Student: How does a small helical protein hold on to a surface where charged arginines lie among exposed hydrophobic side chains and loop backbone? That is the problem at this site on 5-formyltetrahydrofolate cyclo-ligase from Gammaproteobacteria.

The target: MQETKAQLRRRMRAARRGLSPYLQRRAATAVASRLSRSSPFRRARHIGIYWPMDGEVDVRGLVRQFPAKHFYLPVLPAAPRPQLRFRHWSGGTLNYRNRYRIPEPLRGPVQSPWRLDLVLVPLVAFDPAGGRLGMGAGFYDRTFAFKRRLPGAGPQMIGVAHQLQCVEQLPVDGWDIPLSAVVTEQQLYRCG

The starting minibinder: SIEKLRKYFSDKEWEVFKKFLEGGKGKMLLKFMLPENPFDFSDEDYDEFNKEWDELFEELDKLR

Here is the predicted structure of the unmutated complex.
Amino acid sequence: MQETKAQLRRRMRAARRGLSPYLQRRAATAVASRLSRSSPFRRARHIGIYWPMDGEVDVRGLVRQFPAKHFYLPVLPAAPRPQLRFRHWSGGTLNYRNRYRIPEPLRGPVQSPWRLDLVLVPLVAFDPAGGRLGMGAGFYDRTFAFKRRLPGAGPQMIGVAHQLQCVEQLPVDGWDIPLSAVVTEQQLYRCG
Amino acid sequence: SIEKLRKYFSDKEWEVFKKFLEGGKGKMLLKFMLPENPFDFSDEDYDEFNKEWDELFEELDKLR
């Protein structure tokens, strides 16, 4: 019996929300440690991160740990535009929430998606070969669509997930932007 | 300098890209692609980037 994408999303989100605060803190620390030792992260100066929602691994500690690097949070465009902006964030309090209730910086320079060195992408599920499942809105795929034509251009794309979100195999969608790697609290998977 | 972008294009693609720029097109492409420091851009700037990008790739697709 094959699980649908919708069923998989529900199962993974439930499992992720069930992680204790202790396990979430351990995951955040372990992921940050694995990233910090990776070549793409060490080389990167301009890094897109995300605000953790719904039990996602909290990558925000990287901002304090690496003050010589520049970190950017996604900002939703005015509807119906499909692409994210990435606005600089220095770790301060964010008071504005977008239409999905996600905090966004209102001030600071915006970085072009082309000029980011690394983007951390939150996942709902992934496989070891780099197959992935997101929430379905496709903002990252549309924002980085130029990489389909010029795959060496723009940032390295690293998925971030808890290990429990790993599945044996996911279908490949031809218009998904490929990930260079996926990092969990247990492992860094190199993809491709 | 646009030379930073050379590595992403084949020889023929690079000639097309340079010609595209010579026509006065691609100002927003270069703003997105080249400066290392962040700049603030509007939704309208992003729309213009996407339009120029689509036009460039229509030209590049003729090489296939």

Tutor: It has to pair charges, cover greasy surface and satisfy hydrogen bonds at once. Every structure and binding outcome here is computed, and none is measured. Each design alters the template, meaning the best binder so far. The residues we discuss up to position 64 are the binder's, and higher numbers are the target's.

Student: What does F41L do? Loop residue Phe41 rests against the target's Arg85, Val110 and Ser112, with a backbone hydrogen bond to Arg85.

Tutor: It is predicted to improve binding and becomes the template. Leu41 keeps the Val110 and Ser112 packing but now bonds backbone to backbone with Val110, as Asp40 also gains a bond to that backbone. The smaller side chain probably lets the two loops settle together.

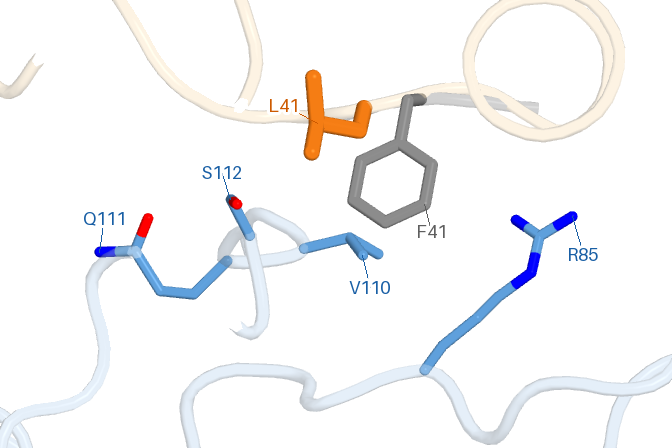
F41L beside Arg85, Val110, Gln111 and Ser112, with the old side chain gray, the new one orange and target residues blue. The close-ups each come from a single predicted structure, whose polar contacts are dashed; the discussion ignores those that don't recur across predictions.

Student: And M33F+L41Y? Met33, in helix 3, lies against the target's Trp114, and Leu41 against Val110 and Ser112.

Tutor: The calculation strongly disfavors the pair and finds no reliable binding arrangement. The rings may crowd their sites, but neither can be blamed alone.

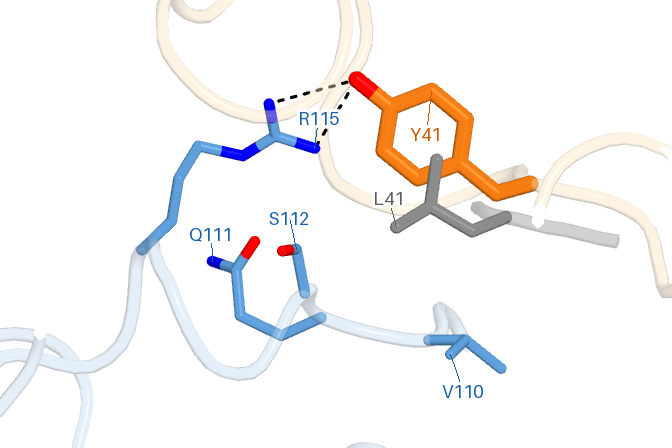
L41Y near the target's Val110, Gln111, Ser112 and Arg115.

Student: What about M33I alone, at that Trp114 contact?

Tutor: That is predicted to impair binding. Ile33 still reaches Trp114, but Phe32 loses it, and Leu34 and Asn37 lose backbone hydrogen bonds to Arg115. A branched side chain may fit less easily than flexible methionine, shifting its neighbors.

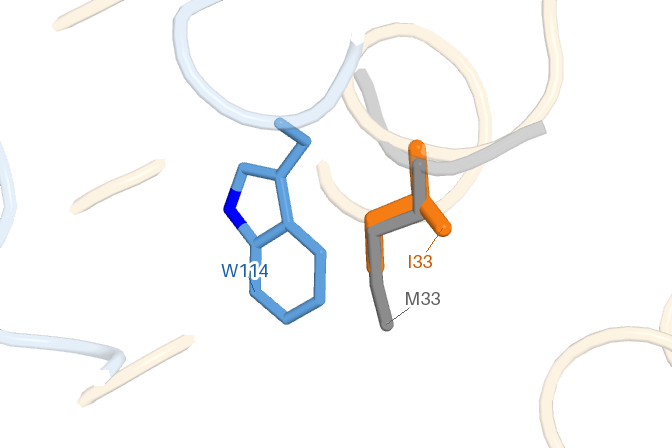
M33I beside the target's Trp114.

Student: How does F9L+F32A fare? Phe9, in a loop, touches the target's Leu150. Phe32, in helix 3, covers Ser112, Pro113 and Trp114 and makes a backbone hydrogen bond with Ser112.

Tutor: It is heavily disfavored, with no dependable placement on the target. Alanine removes most of a broad packing surface, a plausible cause, though this design cannot separate the changes.

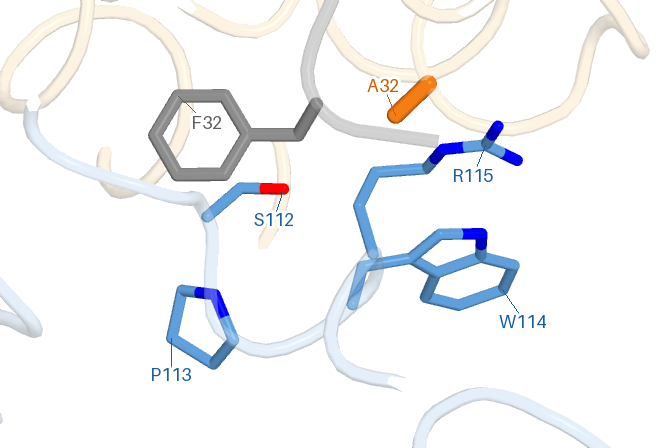
F32A by the target's Ser112, Pro113, Trp114 and Arg115.

Student: Met33 and helix 4's Phe49 both touch the target's Trp114. What happens with M33S+F49M?

Tutor: Predicted binding falls sharply, and the binder's position becomes uncertain. Together the changes probably strip too much hydrophobic cover from the tryptophan.

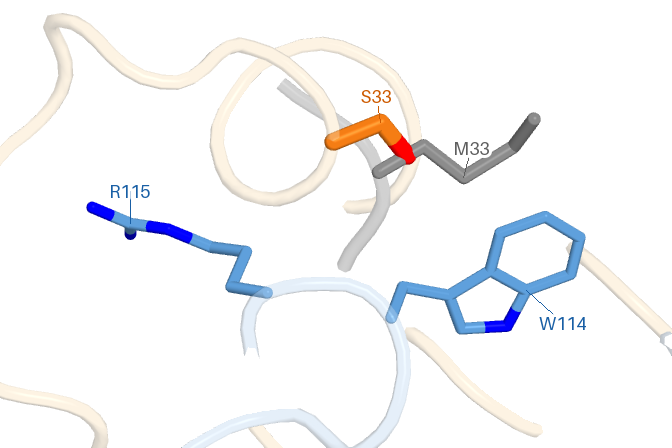
M33S near the target's Trp114 and Arg115.

Student: And F9I+E13D? Phe9 contacts the target's Leu150, while Glu13, in helix 2, forms a salt bridge with Arg149.

Tutor: The calculation strongly disfavors it and gives no trustworthy complex. Both keep their chemical class, so shape or reach may matter, but there are no new contacts to tell us.

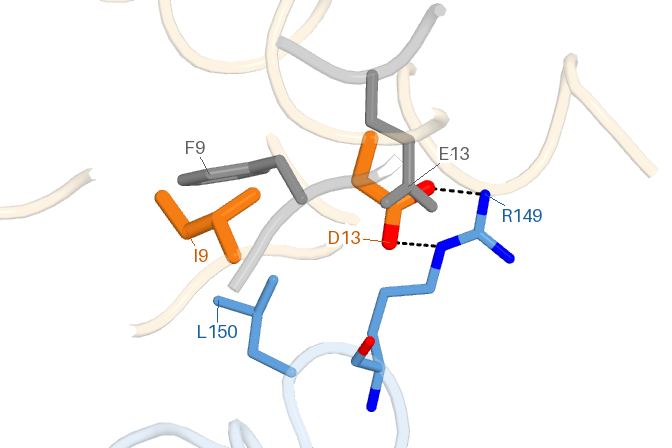
F9I+E13D beside the target's Arg149 and Leu150.

Student: What of F39D+Y46F? Loop residue Phe39 lies on the target's Pro109 and Gln111. Tyr46, in helix 4, meets Gln83, Arg85, Val110 and Pro113.

Tutor: This is favored by the calculation, and both changes enter the template. Phe46 keeps those contacts except Gln83, so the hydroxyl seems dispensable. Asp39 only grazes Val110 and Arg115, and Leu34 loses its backbone bond to Arg115. Added negative charge may suit an arginine-rich surface, but the contacts do not explain the gain or assign it to either change.

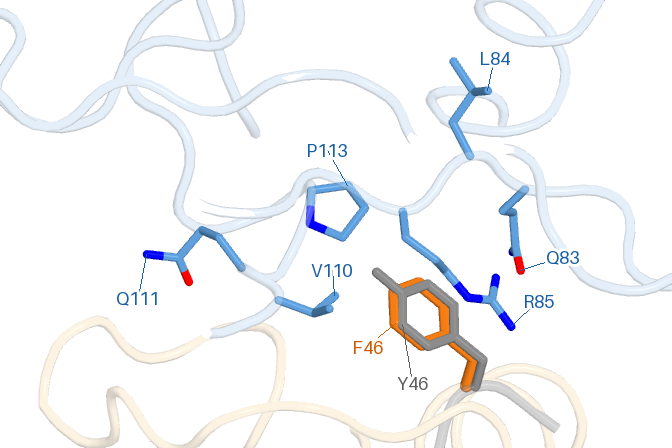
Y46F among the target's Gln83, Arg85, Val110 and Pro113.

Student: Glu52, in helix 4, has no lasting contact with the target. What does E52G do?

Tutor: It is predicted to impair binding severely, leaving no reliable arrangement. Glycine's flexibility tends to destabilize helices, so it may loosen the one carrying much of the interface.

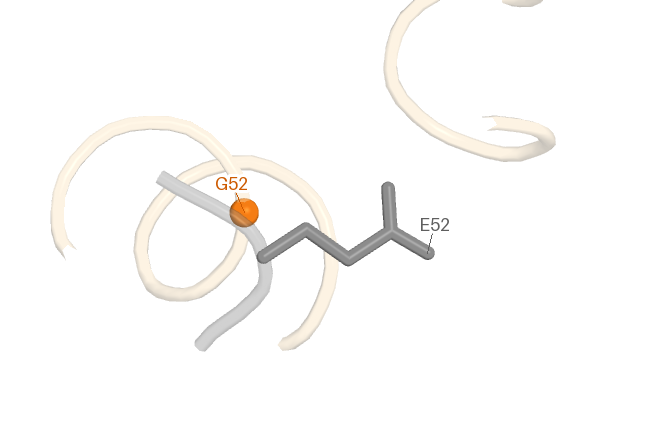
E52G laid onto the earlier design's pose, with no target residue close enough to draw.

Student: How about F32N+L41M? Phe32 covers the target's Ser112 through Trp114, while Leu41 touches Ser112 and bonds to Val110's backbone.

Tutor: The pair is strongly disfavored, and no convincing complex emerges. Polar asparagine seems a poor substitute for a ring against proline and tryptophan, although Met41 could contribute.

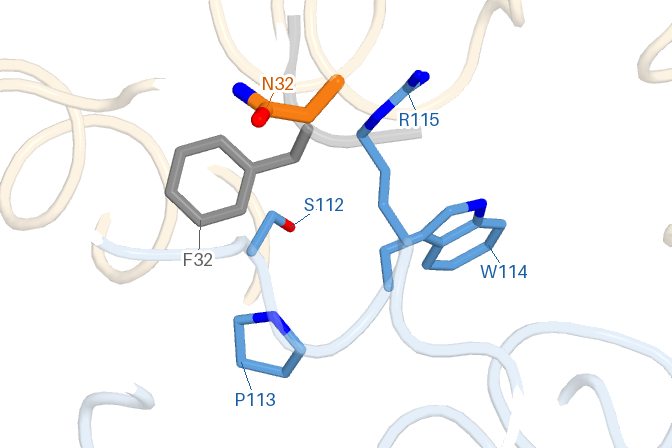
F32N near the target's Ser112, Pro113, Trp114 and Arg115.

Student: And F46L+F57Y, both in helix 4? Phe46 sits against the target's Arg85, Val110 and Pro113, and Phe57 against Arg149.

Tutor: A large loss of binding is predicted, with the placement unresolved. Leucine may fill the space poorly, or the new hydroxyl may lack room; we cannot tell which.

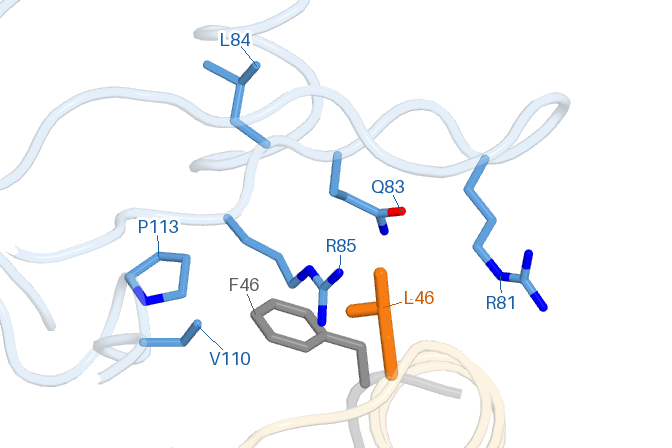
F46L among the target's Arg81, Gln83, Arg85, Val110 and Pro113.

Student: What happens with F49Y+W53L? Phe49 touches the target's Trp114, and Trp53, a helical turn along, touches Trp114, Phe146 and Leu150.

Tutor: It is predicted to improve binding, and both changes are carried forward. Tyr49 keeps its packing and adds a hydrogen bond to Trp114. Leu53 only brushes Trp114 and Phe146, and Phe32 slips off Trp114, but Phe57 now reaches Phe146 and Leu150. The new bond and the repacking may both help.

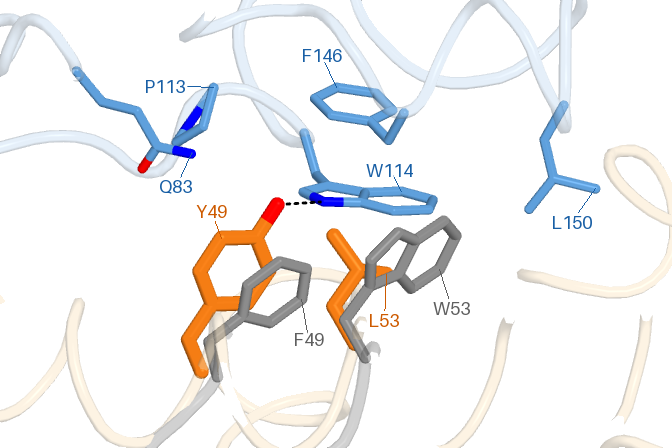
F49Y+W53L beside the target's Pro113, Trp114, Phe146 and Leu150.

Student: In this template, loop residue Leu34 again has a backbone hydrogen bond with the target's Arg115. What does L34Y do?

Tutor: The calculation disfavors it by a wide margin. Tyr34 hardly meets Arg115, and Lys31 also loses its backbone bond to that arginine, despite a new contact there from Pro35. The ring probably displaces the loop, showing how a side chain can matter to a backbone interaction.

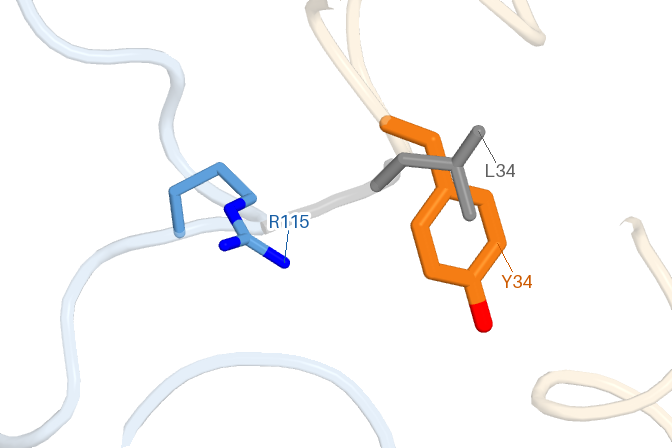
L34Y beside the target's Arg115.

Student: And M33P, replacing the methionine against the target's Trp114?

Tutor: It is predicted to impair binding greatly, with no credible docking. Proline lacks both methionine's reach and a backbone NH, so it may distort helix 3 while uncovering the tryptophan.

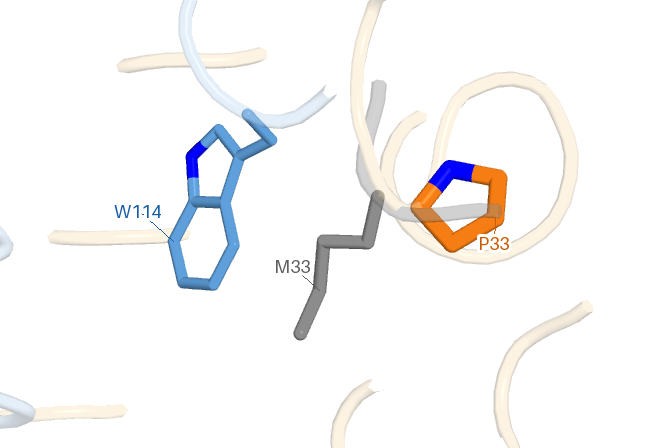
M33P laid onto the earlier design's pose, near the target's Trp114.

Student: Asp61, in helix 4, forms a salt bridge with the target's Arg149. What about D61E?

Tutor: Predicted binding is essentially unchanged, so the template stays. Glu61 keeps the bridge, presumably because the flexible arginine accommodates either length.

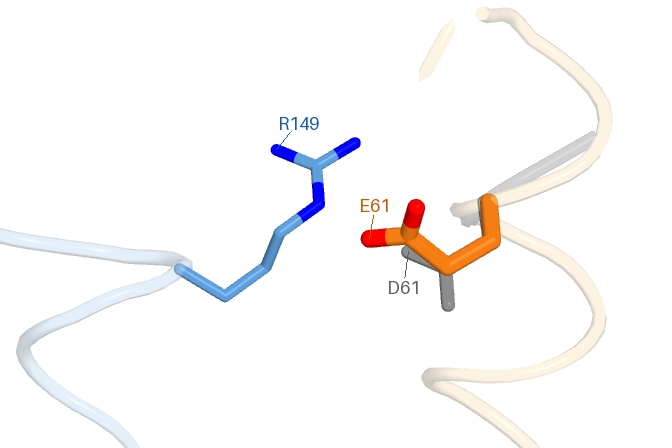
D61E beside the target's Arg149.

Student: What does F9L do by itself, where Phe9 touches the target's Leu150?

Tutor: The calculation is about neutral, and the template keeps Phe9. Leu9 still contacts Leu150, with some rearrangement nearby, so a ring seems unnecessary. That points toward F32A as the trouble in F9L+F32A, although the template was different then.

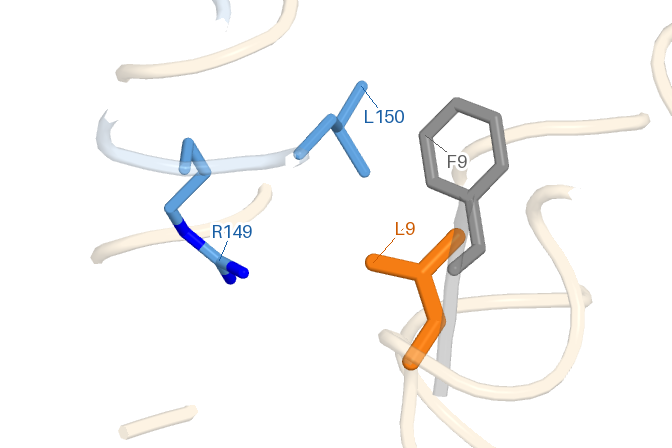
F9L near the target's Arg149 and Leu150, with the old binder laid onto the new pose.

Student: And F32W+E44N? Phe32 lies on the target's Ser112 and Pro113, with its backbone bond to Ser112. Glu44, in helix 4, only skims Arg81.

Tutor: This is strongly disfavored. Trp32 keeps the bond and the Pro113 contact but loses packing on Ser112, while Asn44 has no persistent partner. Lys31 loses its bond to Arg115, and Asp43 its packing on Arg81. Extra bulk, lost negative charge or both could be responsible.

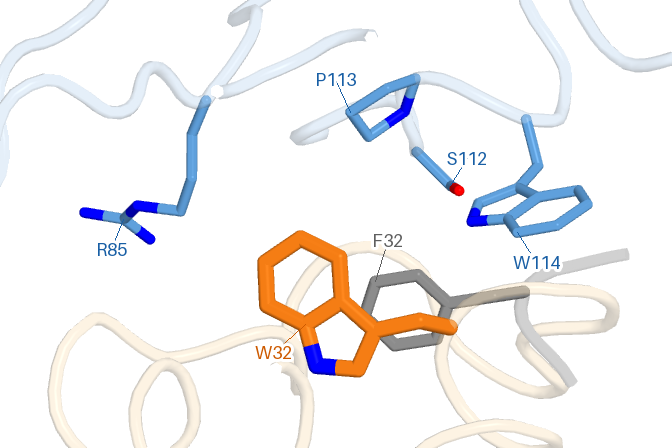
F32W near the target's Arg85, Ser112, Pro113 and Trp114.

Student: Which design comes out best overall?

Tutor: The one carrying F39D+F41L+Y46F+F49Y+W53L. It is predicted to bind far better than the start, with a confidently modelled interface.

Its sequence: SIEKLRKYFSDKEWEVFKKFLEGGKGKMLLKFMLPENPDDLSDEDFDEYNKELDELFEELDKLR

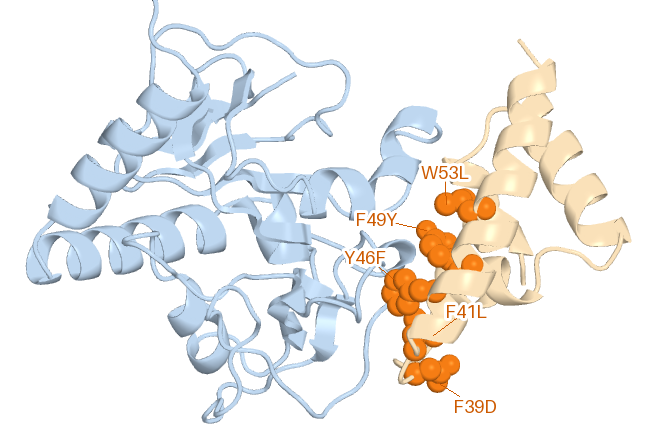
The final complex, with the target pale blue, the binder pale orange and side chains that differ from the start as orange spheres.

Student: So what does this target want from a binder?

Tutor: The predictions favor closely fitted hydrophobic cover along the target's Val110 to Trp114, supplied by the binder's Phe32, Met33, Leu41 and Phe46, with Tyr49 adding a hydrogen bond. Leu53, introduced together with Tyr49, appears to leave room for Phe57 against Phe146, Arg149 and Leu150. Position 9 accepts phenylalanine or leucine.

Around that core, the favored design sets acids against the target's arginines: Asp43 with Arg81 and Arg85, Asp47 with Arg81, and either acid at position 61 with Arg149. Asn50 hydrogen-bonds to Gln83, and the backbone at Lys31 and Leu34 holds Arg115.

The predictions argue against replacing Met33, putting tyrosine at position 34 or putting glycine in the middle of helix 4. Replacing Phe32 also looks risky, though it was only changed alongside other residues.